Target, an sce7725 family protein from Prevotella corporis (possibly a single domain): MYYPLLRGRQFELLALRGLSDDARYRQFVIPIIEPVRLDLKSLQLANDKFAECDCHSYLIVNPSVGEIADDDSPQLISDFLHNPAEKGLAFRPAFLCDEWLLENKGQLKSFNNALLVCMNVNSTSKCKFT

Starting minibinder, 92 residues: MEIIARFYPPSGKFTEETMEEIGDFLSELFKSTDDKKEKFVILIMHSQLARKYAKKKGLSDKEALKIMFRLFGISEEEYKELMKEYEEFEKQ

The predicted pose of the binder on its target:
Amino acid sequence: MYYPLLRGRQFELLALRGLSDDARYRQFVIPIIEPVRLDLKSLQLANDKFAECDCHSYLIVNPSVGEIADDDSPQLISDFLHNPAEKGLAFRPAFLCDEWLLENKGQLKSFNNALLVCMNVNSTSKCKFT
Amino acid sequence: MEIIARFYPPSGKFTEETMEEIGDFLSELFKSTDDKKEKFVILIMHSQLARKYAKKKGLSDKEALKIMFRLFGISEEEYKELMKEYEEFEKQ
């Protein structure tokens, strides 16, 4: 299973929606998507397609780049993930291991299945949270 | 709660052989689509893997790009055309 990190621009989400039709892709790839735009319509469309295809993906709740990298955006994204879409929820929550997460553990604890993403993945960096 | 800090399996299945298998899969996926947005996203996925592979082998970034070009069956010029179209996609 391969977990590529991607940004959630419109063209990337359109491409992932197209790739989700391929059964080999669905079995082999689980993308970790970092949202970049305040408008979540493209994420909603991607979620609906992935739910229909039983395609797995992660969505970063505390994005670090783009117009959505704002103090209020983690709550916006969290509300999106807690508010079921028409086809159900396909995205699983992911969190960047950063200072915001350490100060906002309640957001992390609101999910049972969150993924922690450490951008510095060398052997000297590890997240601690037990 | 799971501690995941990687773009590869935590089980240690992410060997050189596994990275080569993922690369071969991504190259086949690239060749099977005519959609340039899909082609570019597949290259982004591969570049993350290729960077790790090159670092492990002691290869430069230029050497890693040549391996990708050979694997994907694209020229440097074709790659530059895709990158140019990527910039146009970002305007939309």

The binder's second helix lay across a largely hydrophobic site, with K37, E38, V41 and I42 against the target's F11-to-L19 stretch, and I44, M45 and Q48 against its Y2-to-L6 segment. Helix 1 reached the target's R24 and F28, while E90 in helix 4 formed a salt bridge with its R9. All structures and binding effects here were computed, and none was measured.

## Mutant 1

In A5V+F7E+F25I+L29I, loop residues A5 and F7 had only grazed the target, while helix 1's F25 had touched its R24 and F28, and L29 its L19. The set was expected to help and became the incumbent. In a shifted pose, V5 met the target's L115, I25 kept F28, I29 moved to R24 and Y25, and binder S32 hydrogen-bonded to R24. The branched side chains may have fitted better, though none was tested alone.

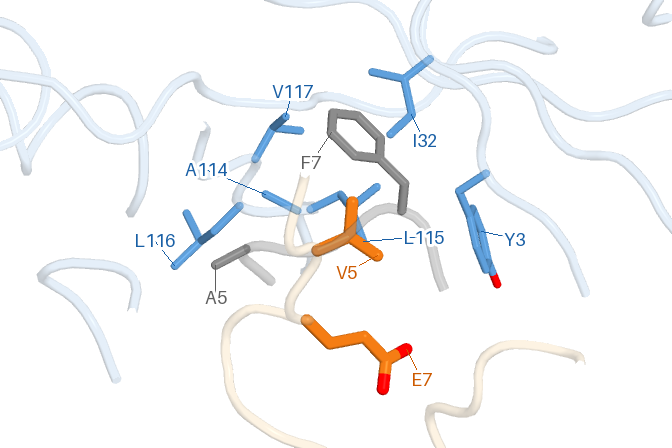
F7E and A5V near target Y3, I32 and A114–V117, with the old binder overlaid on the new pose (old side chains gray, new orange, target blue). Each close-up shows one of several predicted models, with close polar atoms joined by dashes; only those that persist from model to model count as bonds in the text.

## Mutant 2

F14M+E17K+E38I altered F14, which touched the target's Y3 and L115; E17, hydrogen-bonded to its M1; and E38, against its A15, G18 and L19. Predicted binding held level. K17 lost contact, M14 moved to the target's Y2, and I38 kept the same partners, suggesting that charge was dispensable at 38.

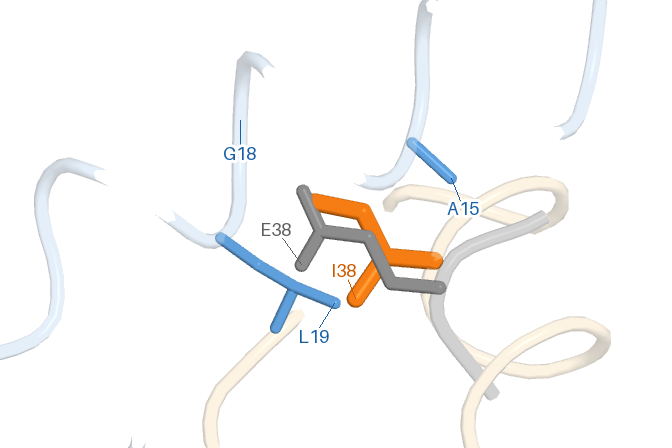
E38I beside target A15, G18 and L19.

## Mutant 3

Before M1Q+Y8V+V41W, binder M1 touched the target's M119, Y8 its L108 and L116, and V41 its E12 and A15. The trio was expected to hurt badly, and no reliable pose emerged. Tryptophan may have been too bulky against the target helix, although shrinking Y8 could also have mattered.

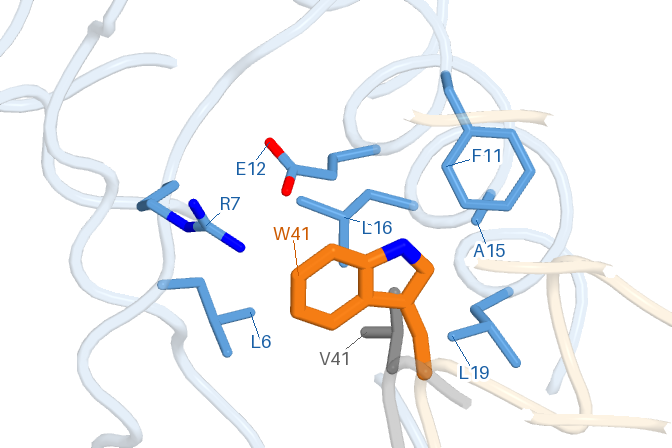
V41W amid target F11, E12, A15, L16 and L19.

## Mutant 4

E7L+K37I+Q48N replaced the peripheral E7, K37 on the target's F11 and L14, and Q48, which hydrogen-bonded to the backbone of its L5. The prediction was that this would hurt. The pose moved, I37 traded L14 for A15, and N48 lost the hydrogen bond, plausibly because asparagine is one carbon shorter.

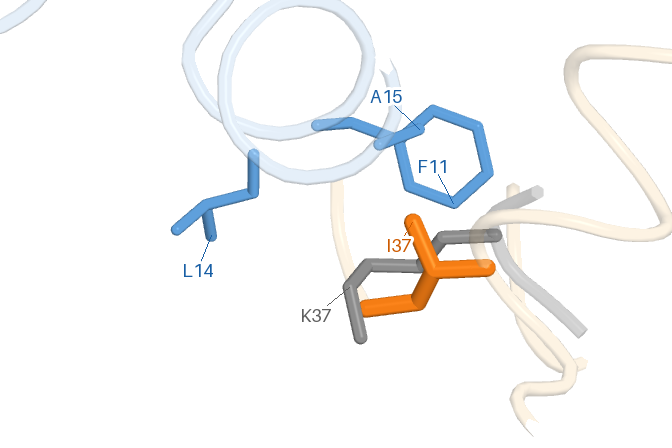
K37I beside target F11, L14 and A15.

## Mutant 5

P9G removed a loop proline that brushed the target's N112 and N113. It was expected to make little difference. In a shifted pose, G9 formed a backbone hydrogen bond with the target's Y3, a gain perhaps offset by glycine's flexibility.

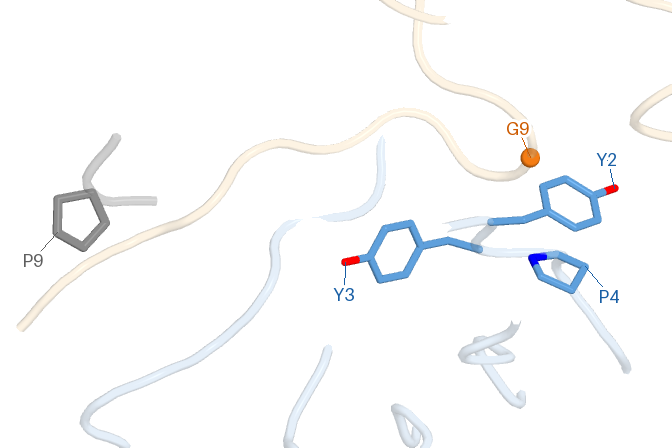
P9G near target Y2, Y3 and P4, with the old binder overlaid on the new pose.

## Mutant 6

E2L+I3F+E7W+E16S changed E2, backbone-bonded to the target's N120; I3, against its L5; and the lightly engaged E7 and E16. No real change was predicted. None of the replacements kept a steady contact, so the old contacts probably contributed little.

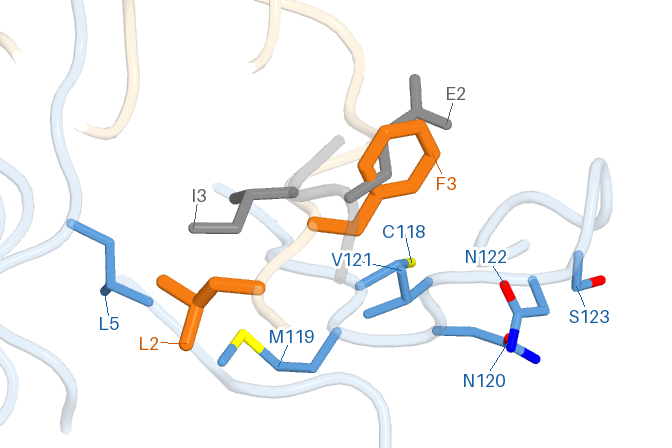
I3F and E2L near target L5 and C118–S123.

## Mutant 7

F40Y added a hydroxyl to a helix 2 ring resting on the target's F11. Expected binding stayed about the same. Y40 kept that contact, and the hydroxyl apparently added nothing.

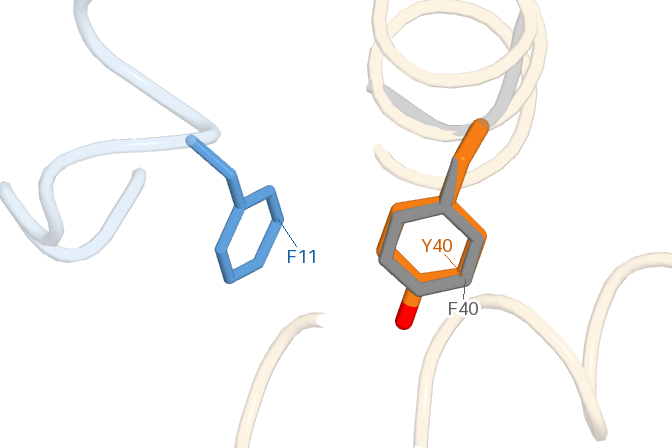
F40Y beside target F11.

## Mutant 8

E2A+I29E+K37R replaced E2 at the target's N120, I29 at its R24 and Y25, and K37 at its F11 and L14. Together they were expected to hurt severely, leaving no trustworthy pose. Putting a charge at hydrophobic position 29, near the target's acidic D22, was a plausible cause, but R37's broader tip could have shared the blame.

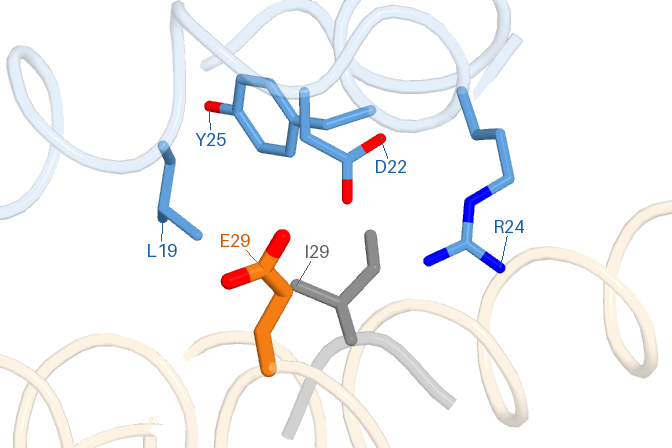
I29E among target L19, D22, R24 and Y25.

## Mutant 9

I42L moved the branch point of a helix 2 side chain touching the target's L19. It was expected neither to help nor to hurt. Leucine met L19 too, offering a similar nonpolar surface.

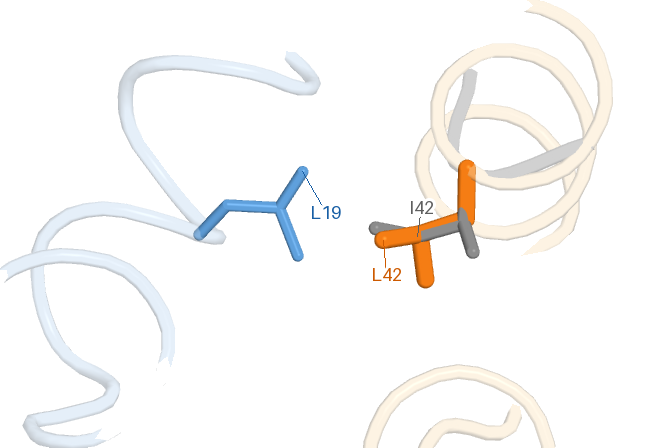
I42L beside target L19.

## Mutant 10

In M1N+R6N+E17K+I29L, binder M1 had touched the target's M119, R6 and E17 had bonded to the backbone of its L116 and M1, and I29 had met its R24 and Y25. The forecast was essentially unchanged. The pose shifted and those bonds vanished, but L29 held both partners and added D22, so leucine seemed an adequate stand-in.

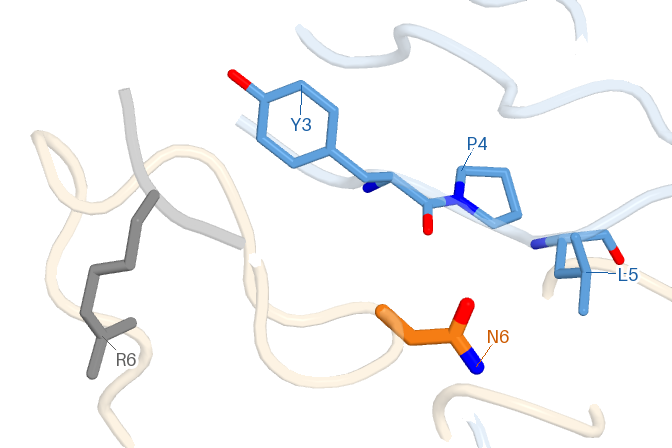
R6N near target Y3, P4 and L5, with the old binder overlaid on the new pose.

## Mutant 11

I3F+P9D+I42V+L49I changed I3 on the target's L5, P9 near its N112, I42 on its L19 and L49 on its Y2. Predicted binding matched the incumbent's. F3 and D9 had no steady partners in the shifted pose, while V42 and I49 kept theirs, suggesting that these helix positions accepted similar aliphatic shapes.

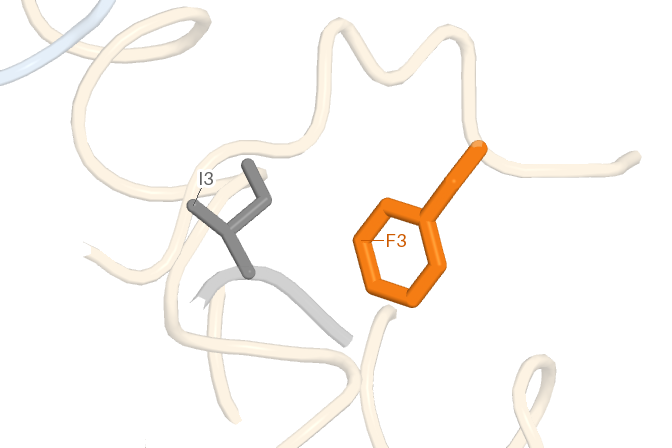
I3F with the old binder overlaid on the new pose, and no target residue close enough to draw.

## Mutant 12

E2M+I4L+E90D involved E2 and I4, backbone-bonded to the target's N120 and C118, and E90, paired with its R9. The expected effect was neutral. M2 and L4 bonded instead along the target's N112-to-L116 stretch, and D90 preserved the salt bridge, so the shorter acid apparently sufficed.

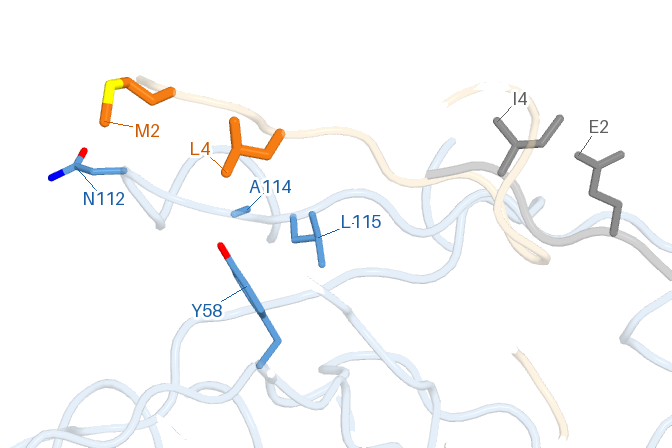
I4L and E2M near target Y58, N112, A114 and L115, with the old binder overlaid on the new pose.

## Mutant 13

I4F+V5A+E38P+Q48E altered I4 and V5 at the target's C118 and L115, E38 at its A15, G18 and L19, and Q48 at its P4 and L5. This was expected to hurt a great deal. F4 and A5 kept their partners, but P38 lost G18, and E48 bonded to Y2 instead of L5. Proline can disturb a helix, and glutamate cannot donate a hydrogen bond to a backbone carbonyl; either might explain the drop.

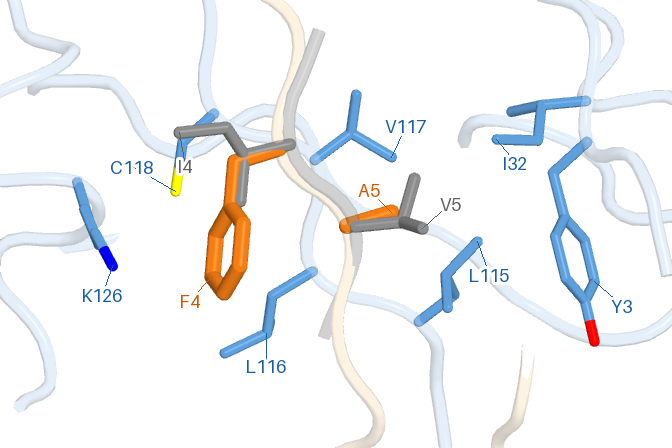
I4F and V5A near target Y3, I32, L115–C118 and K126.

## Mutant 14

F40V shrank the side chain resting on the target's F11. This substitution was expected to help, making it the new incumbent. V40 still touched F11, while in helix 4, Y86 hydrogen-bonded to the target's E12, F89 reached its Q10 and E90 leaned on its R9. Less bulk may have let that helix settle closer, though similar contacts also appeared in mutants that did not improve.

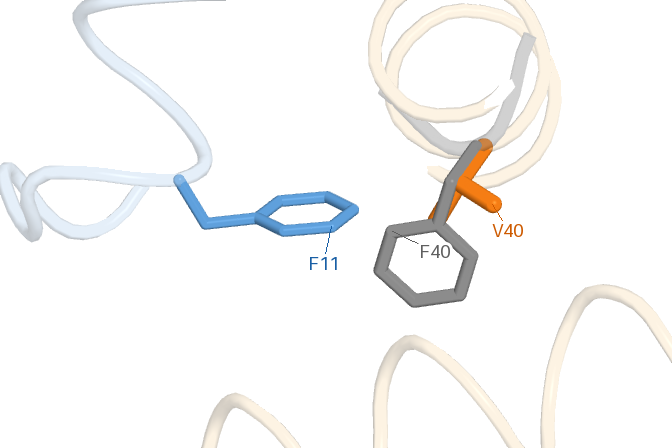
F40V beside target F11.

## Mutant 15

Before I3K+I42L+H46M, I3 touched the target's L5, I42 touched its L19, and H46 had no steady partner. The combination was expected to help and took over as incumbent. L42 kept L19, and neither K3 nor M46 held a contact. The pose shifted, bringing binder Y8, F14 and M45 onto the target's Y3, Y2 and Y25, respectively. I42L alone had been neutral earlier, so the benefit may have come indirectly from the other substitutions.

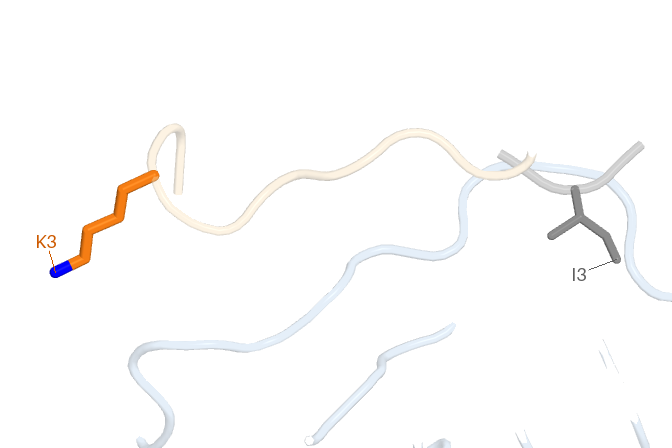
I3K with the old binder overlaid on the new pose, and no target residue near enough to show.

## Mutant 16

E2I+E38I+F89R changed the now unengaged E2, E38 on the target's A15, G18 and L19, and F89 on its F11. These were expected to hurt. I2 found the target's F129, and I38 and R89 kept their partners, but the pose shifted and binder V41 lost F11. Since E38I had been tolerated in mutant 2, replacing a ring with a charge beside F11 was the likelier culprit.

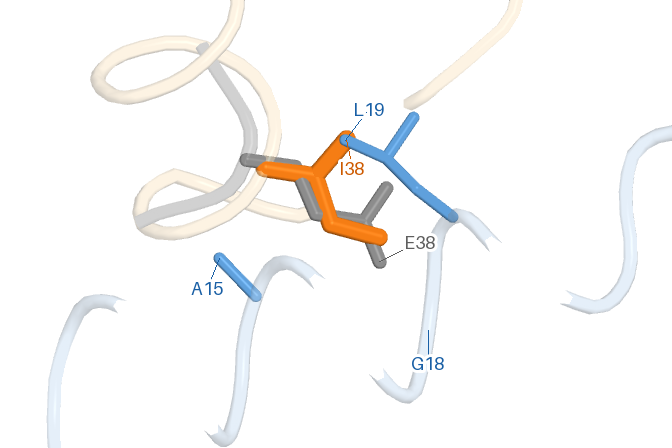
E38I against target A15, G18 and L19.

## Mutant 17

P9G was tried on the current incumbent, where P9 had no steady contact. Predicted binding hardly moved. G9 grazed the target's M1, and the binder's N-terminal loop exchanged partners, perhaps having several comparable arrangements.

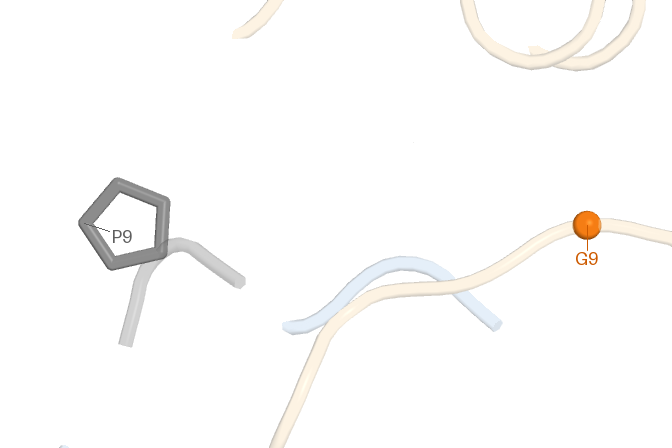
P9G with the old binder overlaid on the new pose, and no target residue within drawing range.

## Mutant 18

R6N shortened a loop residue that skimmed the target's L115 and L116. No appreciable effect was expected. N6 only brushed the target's C118, consistent with a peripheral role.

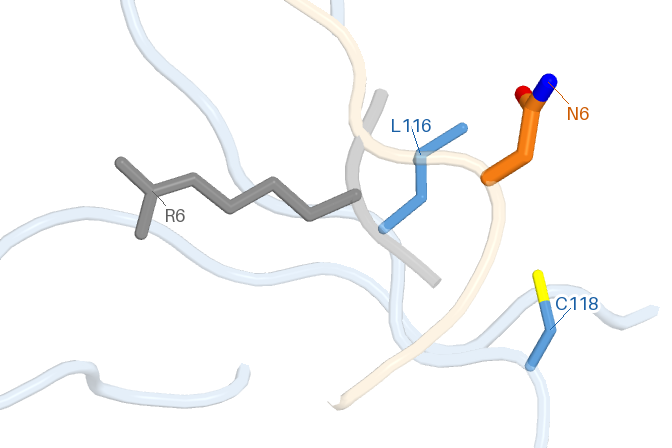
R6N near target L116 and C118.

## What the predictions favor

The best design was mutant 15, carrying I3K+A5V+F7E+F25I+L29I+F40V+I42L+H46M. It was expected to bind far better than the start, with a confidently modelled interface.

Final sequence: MEKIVREYPPSGKFTEETMEEIGDILSEIFKSTDDKKEKVVLLIMMSQLARKYAKKKGLSDKEALKIMFRLFGISEEEYKELMKEYEEFEKQ

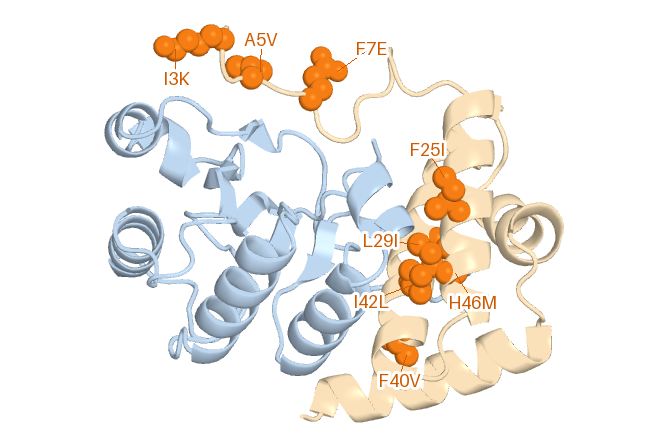
The final complex, with the target pale blue, the binder pale orange and side chains that differ from the start as orange spheres.

Helix 2 carried the interface. The predictions favored compact nonpolar residues at binder positions 40 and 41 near the target's F11, and aliphatic ones at 42 on its L19 and 49 on its Y2. They favored keeping K37 against the target's F11 and L14, and Q48 for the hydrogen bond to its L5 backbone. M45 stayed against the target's P4, Y25 and V29, though no alternative was tested.

Around that core, the models favored isoleucine or leucine at 29, phenylalanine at 89, and an acid at 90 facing the target's R9. The final pose also placed binder R51, L65, M68 and M83 on the target's C-terminal loop, while much of the binder's N-terminal loop tolerated change.

The predictions argued against great bulk at 41, proline at 38, charge at 29 or 89, and replacing K37 or Q48. Each of those warnings came from a mutant with several substitutions, so each remained an inference.